How does a small helical protein grip a surface that is mostly oily but carries charge along one side? It must cover the nonpolar side chains without crowding them, while leaving the charged ones access to water or a partner. That is the problem an 83-residue minibinder faces on the DUF1016 N-terminal domain-containing protein from Dysosmobacter sp. All structures and outcomes here come from computation, not from measurement.

Target sequence: MKQQNIPCAAAQKGEAMNVKKAADYSVMYRKLTEILARNLSQMDEIYAIGKAVSHRPEKGAAVAAAEFLQTNLPDRTGFSPRNVRRMRDFYKVYENDKLLLRLAMKIGWTLNVVIVEAALARDERK

Starting binder: SEEEERQGALSLLRLAFAVLVQASKDTKRYMRENRDELSDEERRAYEAYLRSIKAAGKEAIAKMEALGGDISRYLPLFAIHIN

Here is the predicted structure of the unmutated complex.
Amino acid sequence: MKQQNIPCAAAQKGEAMNVKKAADYSVMYRKLTEILARNLSQMDEIYAIGKAVSHRPEKGAAVAAAEFLQTNLPDRTGFSPRNVRRMRDFYKVYENDKLLLRLAMKIGWTLNVVIVEAALARDERK
Amino acid sequence: SEEEERQGALSLLRLAFAVLVQASKDTKRYMRENRDELSDEERRAYEAYLRSIKAAGKEAIAKMEALGGDISRYLPLFAIHIN
């Protein structure tokens, strides 16, 4: 069962006002634009988005991708930060197993989320 | 082969269905055991989660059937634990 986190202020070293310019996601955004232009099937699009986001290791990449997708496709649903994070996780689970990916492509996104999240929970116990 | 791929897809669907059954059972048990302690917000969140499990369970059964898999075993489990 999932529970909401208790709200708490982020604890950090409380200094270094590093007001960097927004992280440079321009390469990721270009890849996302190319993916959207290819008019892929739903599952191929999800995998490609997950791959594009996975190349950025910092926190916030999934949030930035979600905002970009929502801005450029305001009439589509499914691009929440949580769902983009799920697309990244889907890519990571299947990136080294093309046979299993092909099977996963057949069962649709909702059921793949179920399987992937169960698999990740199992790995955390190890 | 096409048959091996069909059986693999059915195996994934059965796995997803088993996860959904367990999630539904665990969630309903938790809500029952903590009925007097859940806020309205928590209750609505769990009810939304159960609705998502129900939708996913229907999808899994429909896809099993479309692939020619036997669904007779899964329909009672859906009715008892998910629906």

The target's site is largely helical, with nonpolar Leu103, Ile107, Leu111, Val114, Ile115 and Ala118 alongside positively charged Arg102 and Lys106. The binder lays its first helix across this surface, and its second helix reaches Ile107 and Leu111. Every replacement is in the binder, and each variant is built on and compared with the baseline, the best design so far.

Does the Leu12→Asn variant bind the target less well than the baseline?

Prediction: Yes, far less well. Leu12, in the first helix, rests against the target's Leu103, Ile107 and Ile115, whereas the variant finds no reliable binding pose. Asparagine is similar in size, but its amide needs hydrogen bonds that these oily neighbours probably cannot supply.

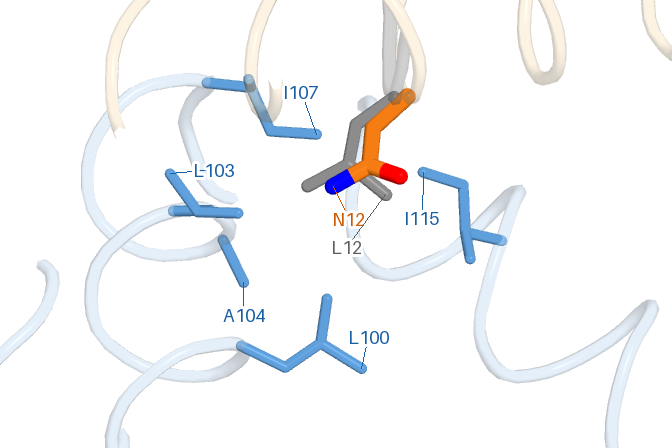
Leu12→Asn overlaid on the baseline pose near target Leu103, Ile107 and Ile115, with the old side chain gray, the new one orange and target residues blue. Only one of the repeated predictions is pictured each time, with dashes for its possible hydrogen bonds; a bond that most other predictions lack is treated as absent in the text.

Is Ala9→Ser + Leu15→Ala any cause for concern?

Prediction: Yes, binding worsens greatly. In the first helix, Ala9 lies against the target's Lys106 and Leu15 just grazes its Ile115. With both replaced, no convincing complex forms. Serine adds polarity and alanine removes nonpolar surface, so either could be responsible.

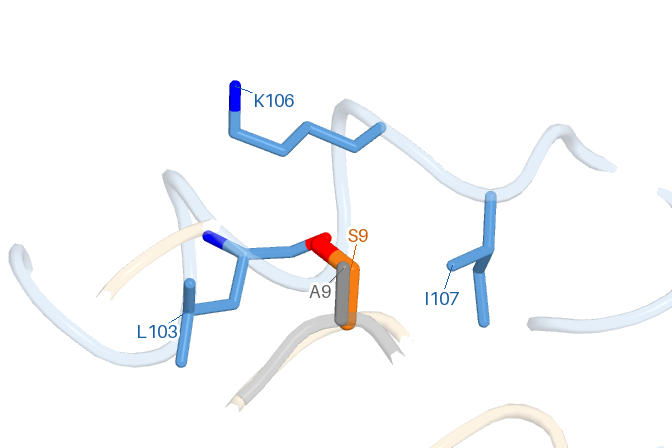
Ala9→Ser overlaid on the baseline pose, beside target Leu103, Lys106 and Ile107.

Could Leu12→Tyr give the binder a tighter hold?

Prediction: No, a much looser one. Leucine's fit among the target's Leu103, Ile107 and Ile115 gives way to an uncertain pose. Tyrosine's rigid ring and polar tip probably suit this space poorly.

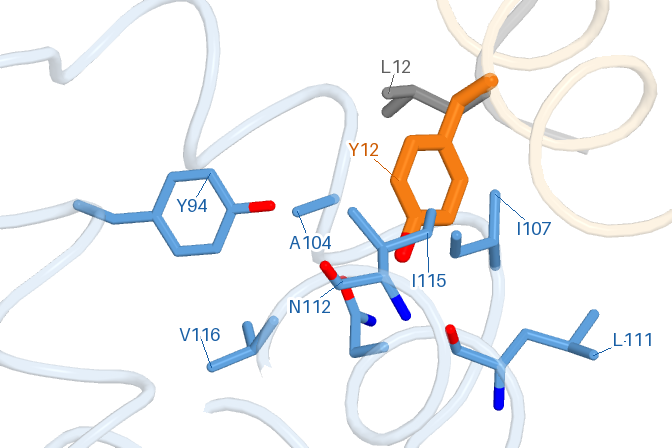
Leu12→Tyr overlaid on the baseline pose, with target Tyr94, Ile107, Asn112 and Ile115.

Would you expect Ala16→Val to help the binder engage the target?

Prediction: No, it should hinder engagement. Ala16, one helical turn past Leu12, nestles against the target's Leu111 and Ile115, but the valine variant has no dependable pose. Where helices approach closely, a branched side chain may prop them apart.

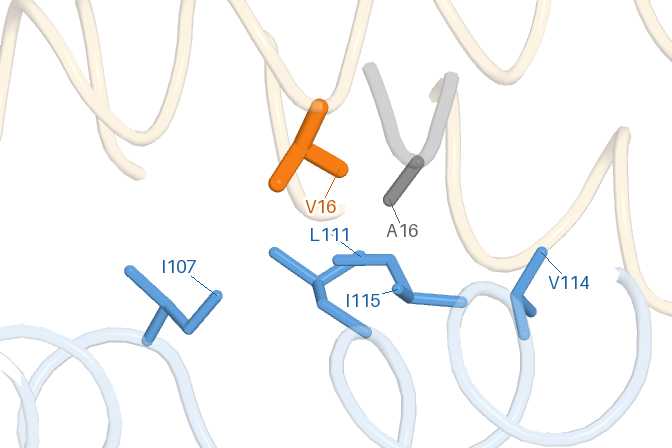
Ala16→Val among target Ile107, Leu111, Val114 and Ile115.

Which way does affinity move with Glu5→Asp + Phe78→Tyr?

Prediction: Upward. Like the glutamate, Asp5 in the first helix forms a salt bridge with the target's Arg102 and touches its Leu103. Position 78, in the third helix, has no lasting target contact before or after. These unchanged partners do not explain the gain, and neither replacement can be credited alone. Both enter the baseline.

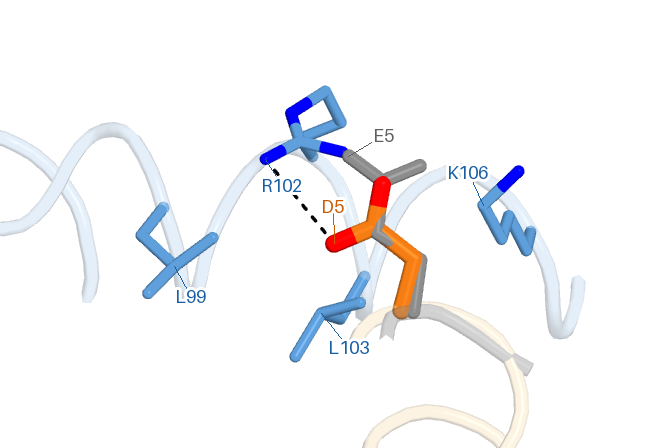
Glu5→Asp beside target Arg102, Leu103 and Lys106.

Does the Asp5→Ser variant bind less well than this new baseline?

Prediction: Yes, much less well. The salt bridge to the target's Arg102 disappears, and serine only brushes Leu103 and Lys106. A short, neutral side chain apparently supplies neither the charge nor the packing that aspartate provides.

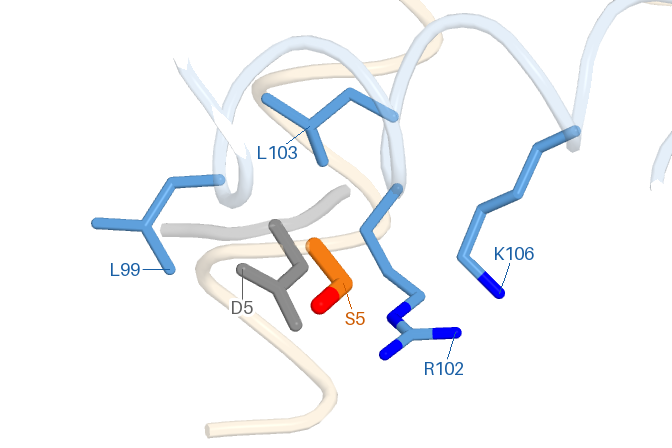
Asp5→Ser near target Arg102, Leu103 and Lys106.

Should we worry about Leu12→Tyr, now that the baseline carries Asp5 and Tyr78?

Prediction: Yes, binding again deteriorates sharply. In this baseline, Leu12 reaches the target's Leu100 and Ala104 as well as Leu103, Ile107 and Ile115. Tyrosine leaves the binder without a settled pose. The same result in two backgrounds points to a mismatch with the pocket itself.

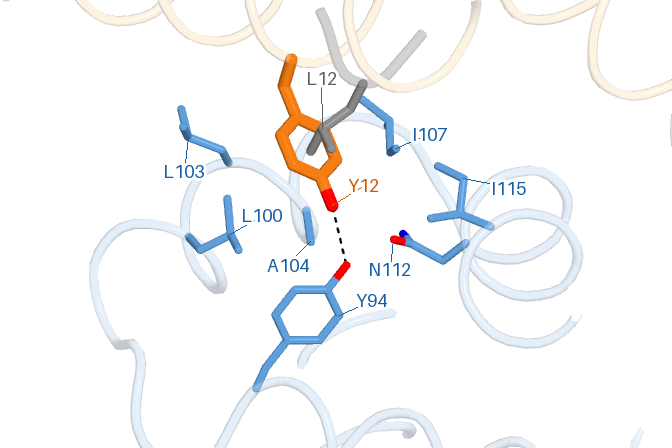
Leu12→Tyr amid target Leu100, Leu103, Ala104, Ile107 and Ile115.

Might Leu12→Pro tighten the binder's grip?

Prediction: No, the grip is far looser. No credible pose remains to replace leucine's contacts in that pocket. Proline is nonpolar but short, and it lacks the backbone NH that a helix uses for hydrogen bonding. It may both underfill the pocket and distort the first helix.

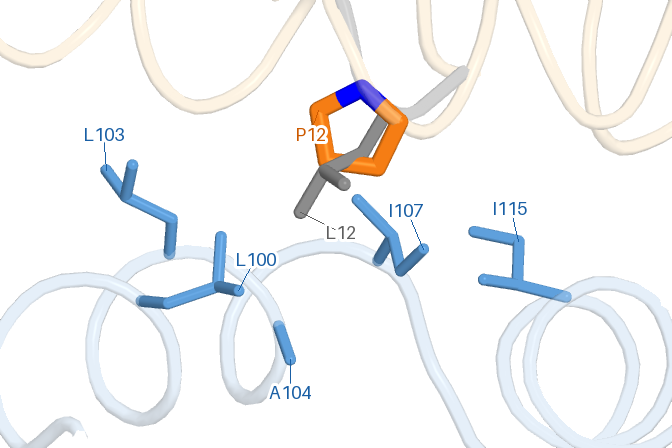
Leu12→Pro overlaid on the baseline pose, facing target Leu103, Ile107 and Ile115.

Would you expect Asp5→Tyr + Leu15→Glu to aid engagement?

Prediction: No, it should hinder it severely. The baseline pairs Asp5 with the target's Arg102 and now seats Leu15 against Ile115, while the variant has no trustworthy pose. Tyrosine cannot form the salt bridge, and glutamate brings charge to a nonpolar contact. Either or both could account for the loss.

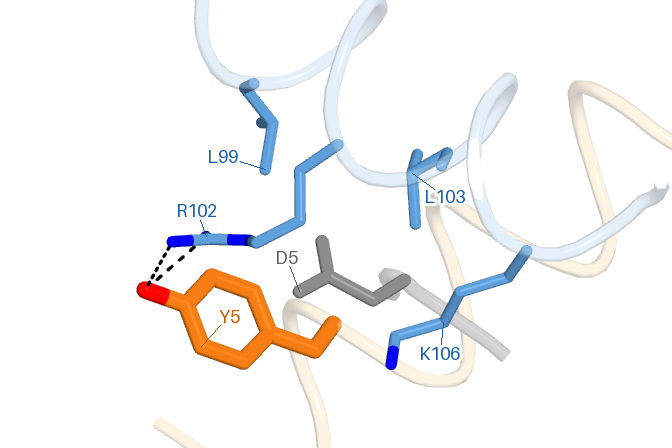
Asp5→Tyr beside target Arg102, Leu103 and Lys106.

In which direction does Val19→Gly take affinity?

Prediction: Steeply downward. Val19, farther along the first helix, covers the target's Val114 and Ala118. With glycine, the binder cannot be placed with confidence. Losing the side chain probably exposes this patch, and glycine's flexibility may also loosen the helix.

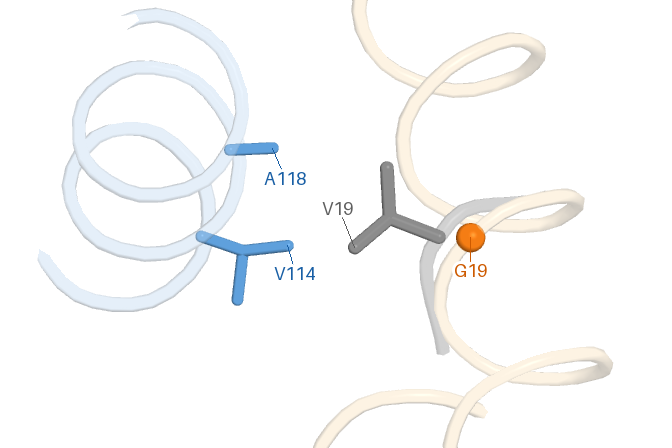
Val19→Gly overlaid on the baseline pose, opposite target Val114 and Ala118.

Does the Asp5→Gln + Val19→Leu variant bind less well than the baseline?

Prediction: Yes, less well. Gln5 still touches the target's Leu103 but loses the salt bridge to Arg102. Leu19 keeps valine's contacts with Val114 and Ala118 and adds Ile115. The missing charge is a plausible cause, consistent with the serine variant, though leucine's own effect remains unknown.

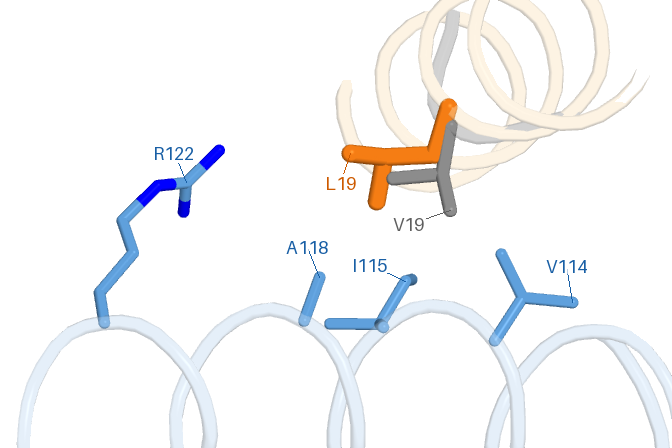
Val19→Leu near target Val114, Ile115 and Ala118, with the baseline binder overlaid on the new pose.

Is there reason to be wary of Asp5→Glu + Glu59→Arg?

Prediction: Yes, binding falls off badly. In the baseline, Asp5 pairs with the target's Arg102, and Glu59 in the second helix leans on Leu111. The variant yields no clear pose. Glutamate at position 5 makes the salt bridge in the starting design, so suspicion falls on Arg59, but this pair cannot settle the matter.

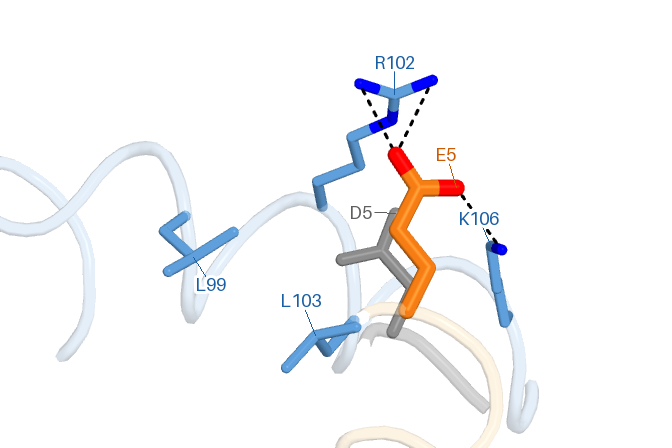
Asp5→Glu near target Arg102, Leu103 and Lys106.

Could Lys58→Glu give the binder a firmer hold?

Prediction: Yes, a firmer hold. Neither side chain at this second-helix position makes persistent contact with the target, so contacts offer no explanation. A more negative binder might suit the positively charged site from a distance, but that is conjecture. Glu58 joins the baseline.

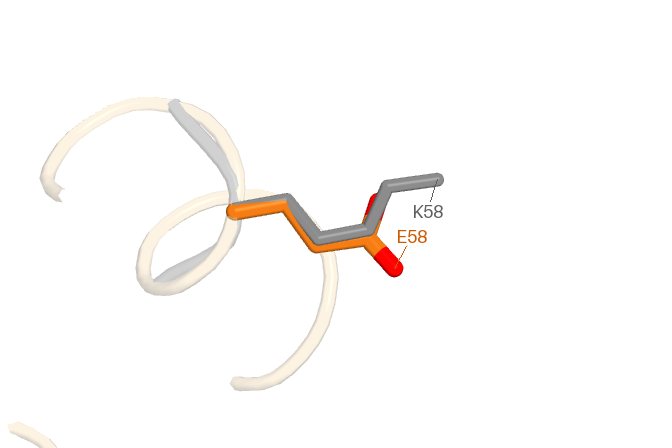
Lys58→Glu with the earlier binder overlaid on the new pose and no target residue near enough to draw.

Would you expect Ala9→Ile to help the binder engage?

Prediction: Yes, it should help. Alanine reaches only the target's Lys106, while isoleucine keeps that contact and adds Leu103. Lysine has a long hydrocarbon stem beneath its charged tip, so a larger nonpolar side chain can plausibly bury more surface between these residues. Ile9 is carried forward.

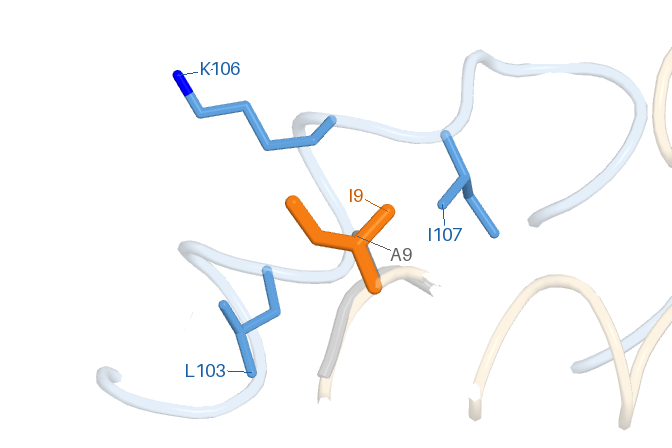
Ala9→Ile against target Leu103, Lys106 and Ile107.

Where does affinity go with Glu59→Arg alone?

Prediction: Downward. Position 59 trades its contact with the target's Leu111 for one with Thr110. The binder's Lys63 now touches Leu111 but loses its hydrogen bond to the backbone of Ile107. That rearrangement may be the cost, and it suggests arginine contributes to the larger drop seen alongside Asp5→Glu.

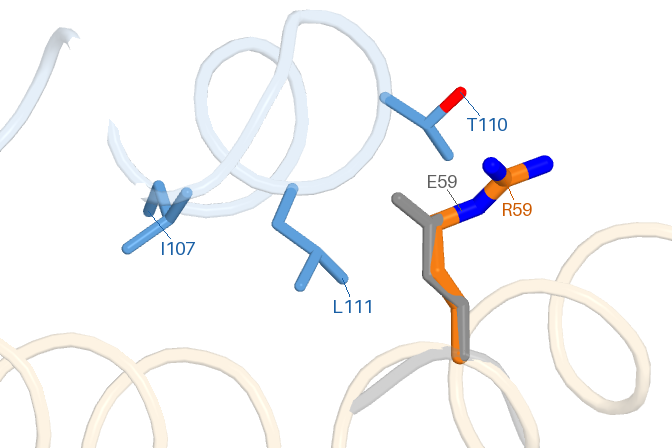
Glu59→Arg beside target Ile107, Thr110 and Leu111.

Does the Ala16→Pro + Ala60→Ser variant bind less well than the baseline?

Prediction: Yes, far less well. Both alanines press on the target's Leu111, from the first and second helices respectively, and Ala16 also meets Ile115. The variant has no well-defined pose. Proline may kink the helix and serine may put a hydroxyl against oily surface, but their effects cannot be separated.

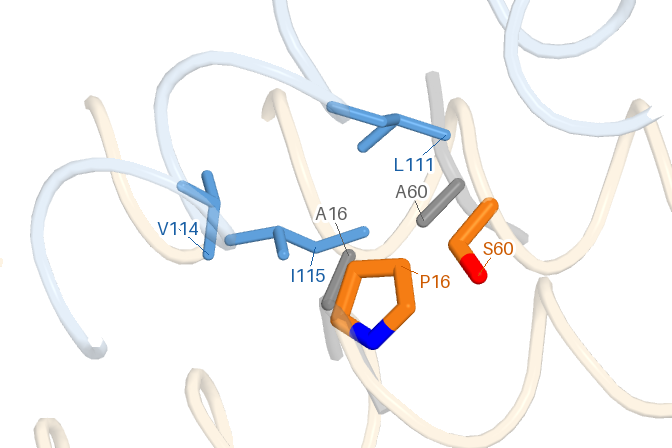
Ala16→Pro + Ala60→Ser around target Leu111, Val114 and Ile115.

The best design overall carries Glu5→Asp + Ala9→Ile + Lys58→Glu + Phe78→Tyr. It is predicted to bind far better than the starting binder, with a confidently modelled interface.

Final binder: SEEEDRQGILSLLRLAFAVLVQASKDTKRYMRENRDELSDEERRAYEAYLRSIKAAGEEAIAKMEALGGDISRYLPLYAIHIN

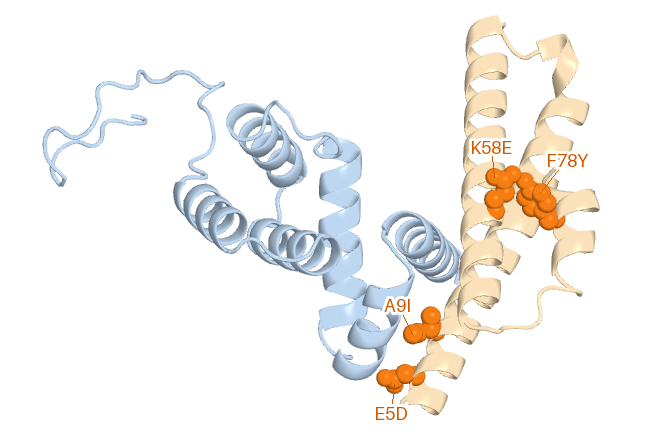
The final complex, with the target pale blue, the binder pale orange and side chains that differ from the start as orange spheres.

What, then, does this target want? The predictions favor a nonpolar stripe along the binder's first helix, sized to fit at each position. They favor isoleucine at 9 against the target's Leu103 and Lys106, leucine at 12 in the pocket around Ile107, small alanine at 16 against Leu111 and Ile115, and valine at 19 over Val114 and Ala118. At one end, an acidic residue at 5, aspartate in the best design, pairs with the target's Arg102.

In the second helix, the predictions favor glutamate over arginine at 59, which preserves the modelled hydrogen bond from the binder's Lys63, and glutamate over lysine at 58, outside the contact surface. The binder's Leu15, Ala60 and Tyr78 are never tested alone, and its Leu13, Leu20 and Lys63 are never replaced, so their importance is less certain.

The predictions argue against losing the negative charge at 5, placing a polar or aromatic side chain at 12, adding bulk at 16, or putting proline or glycine into the contact face of the first helix.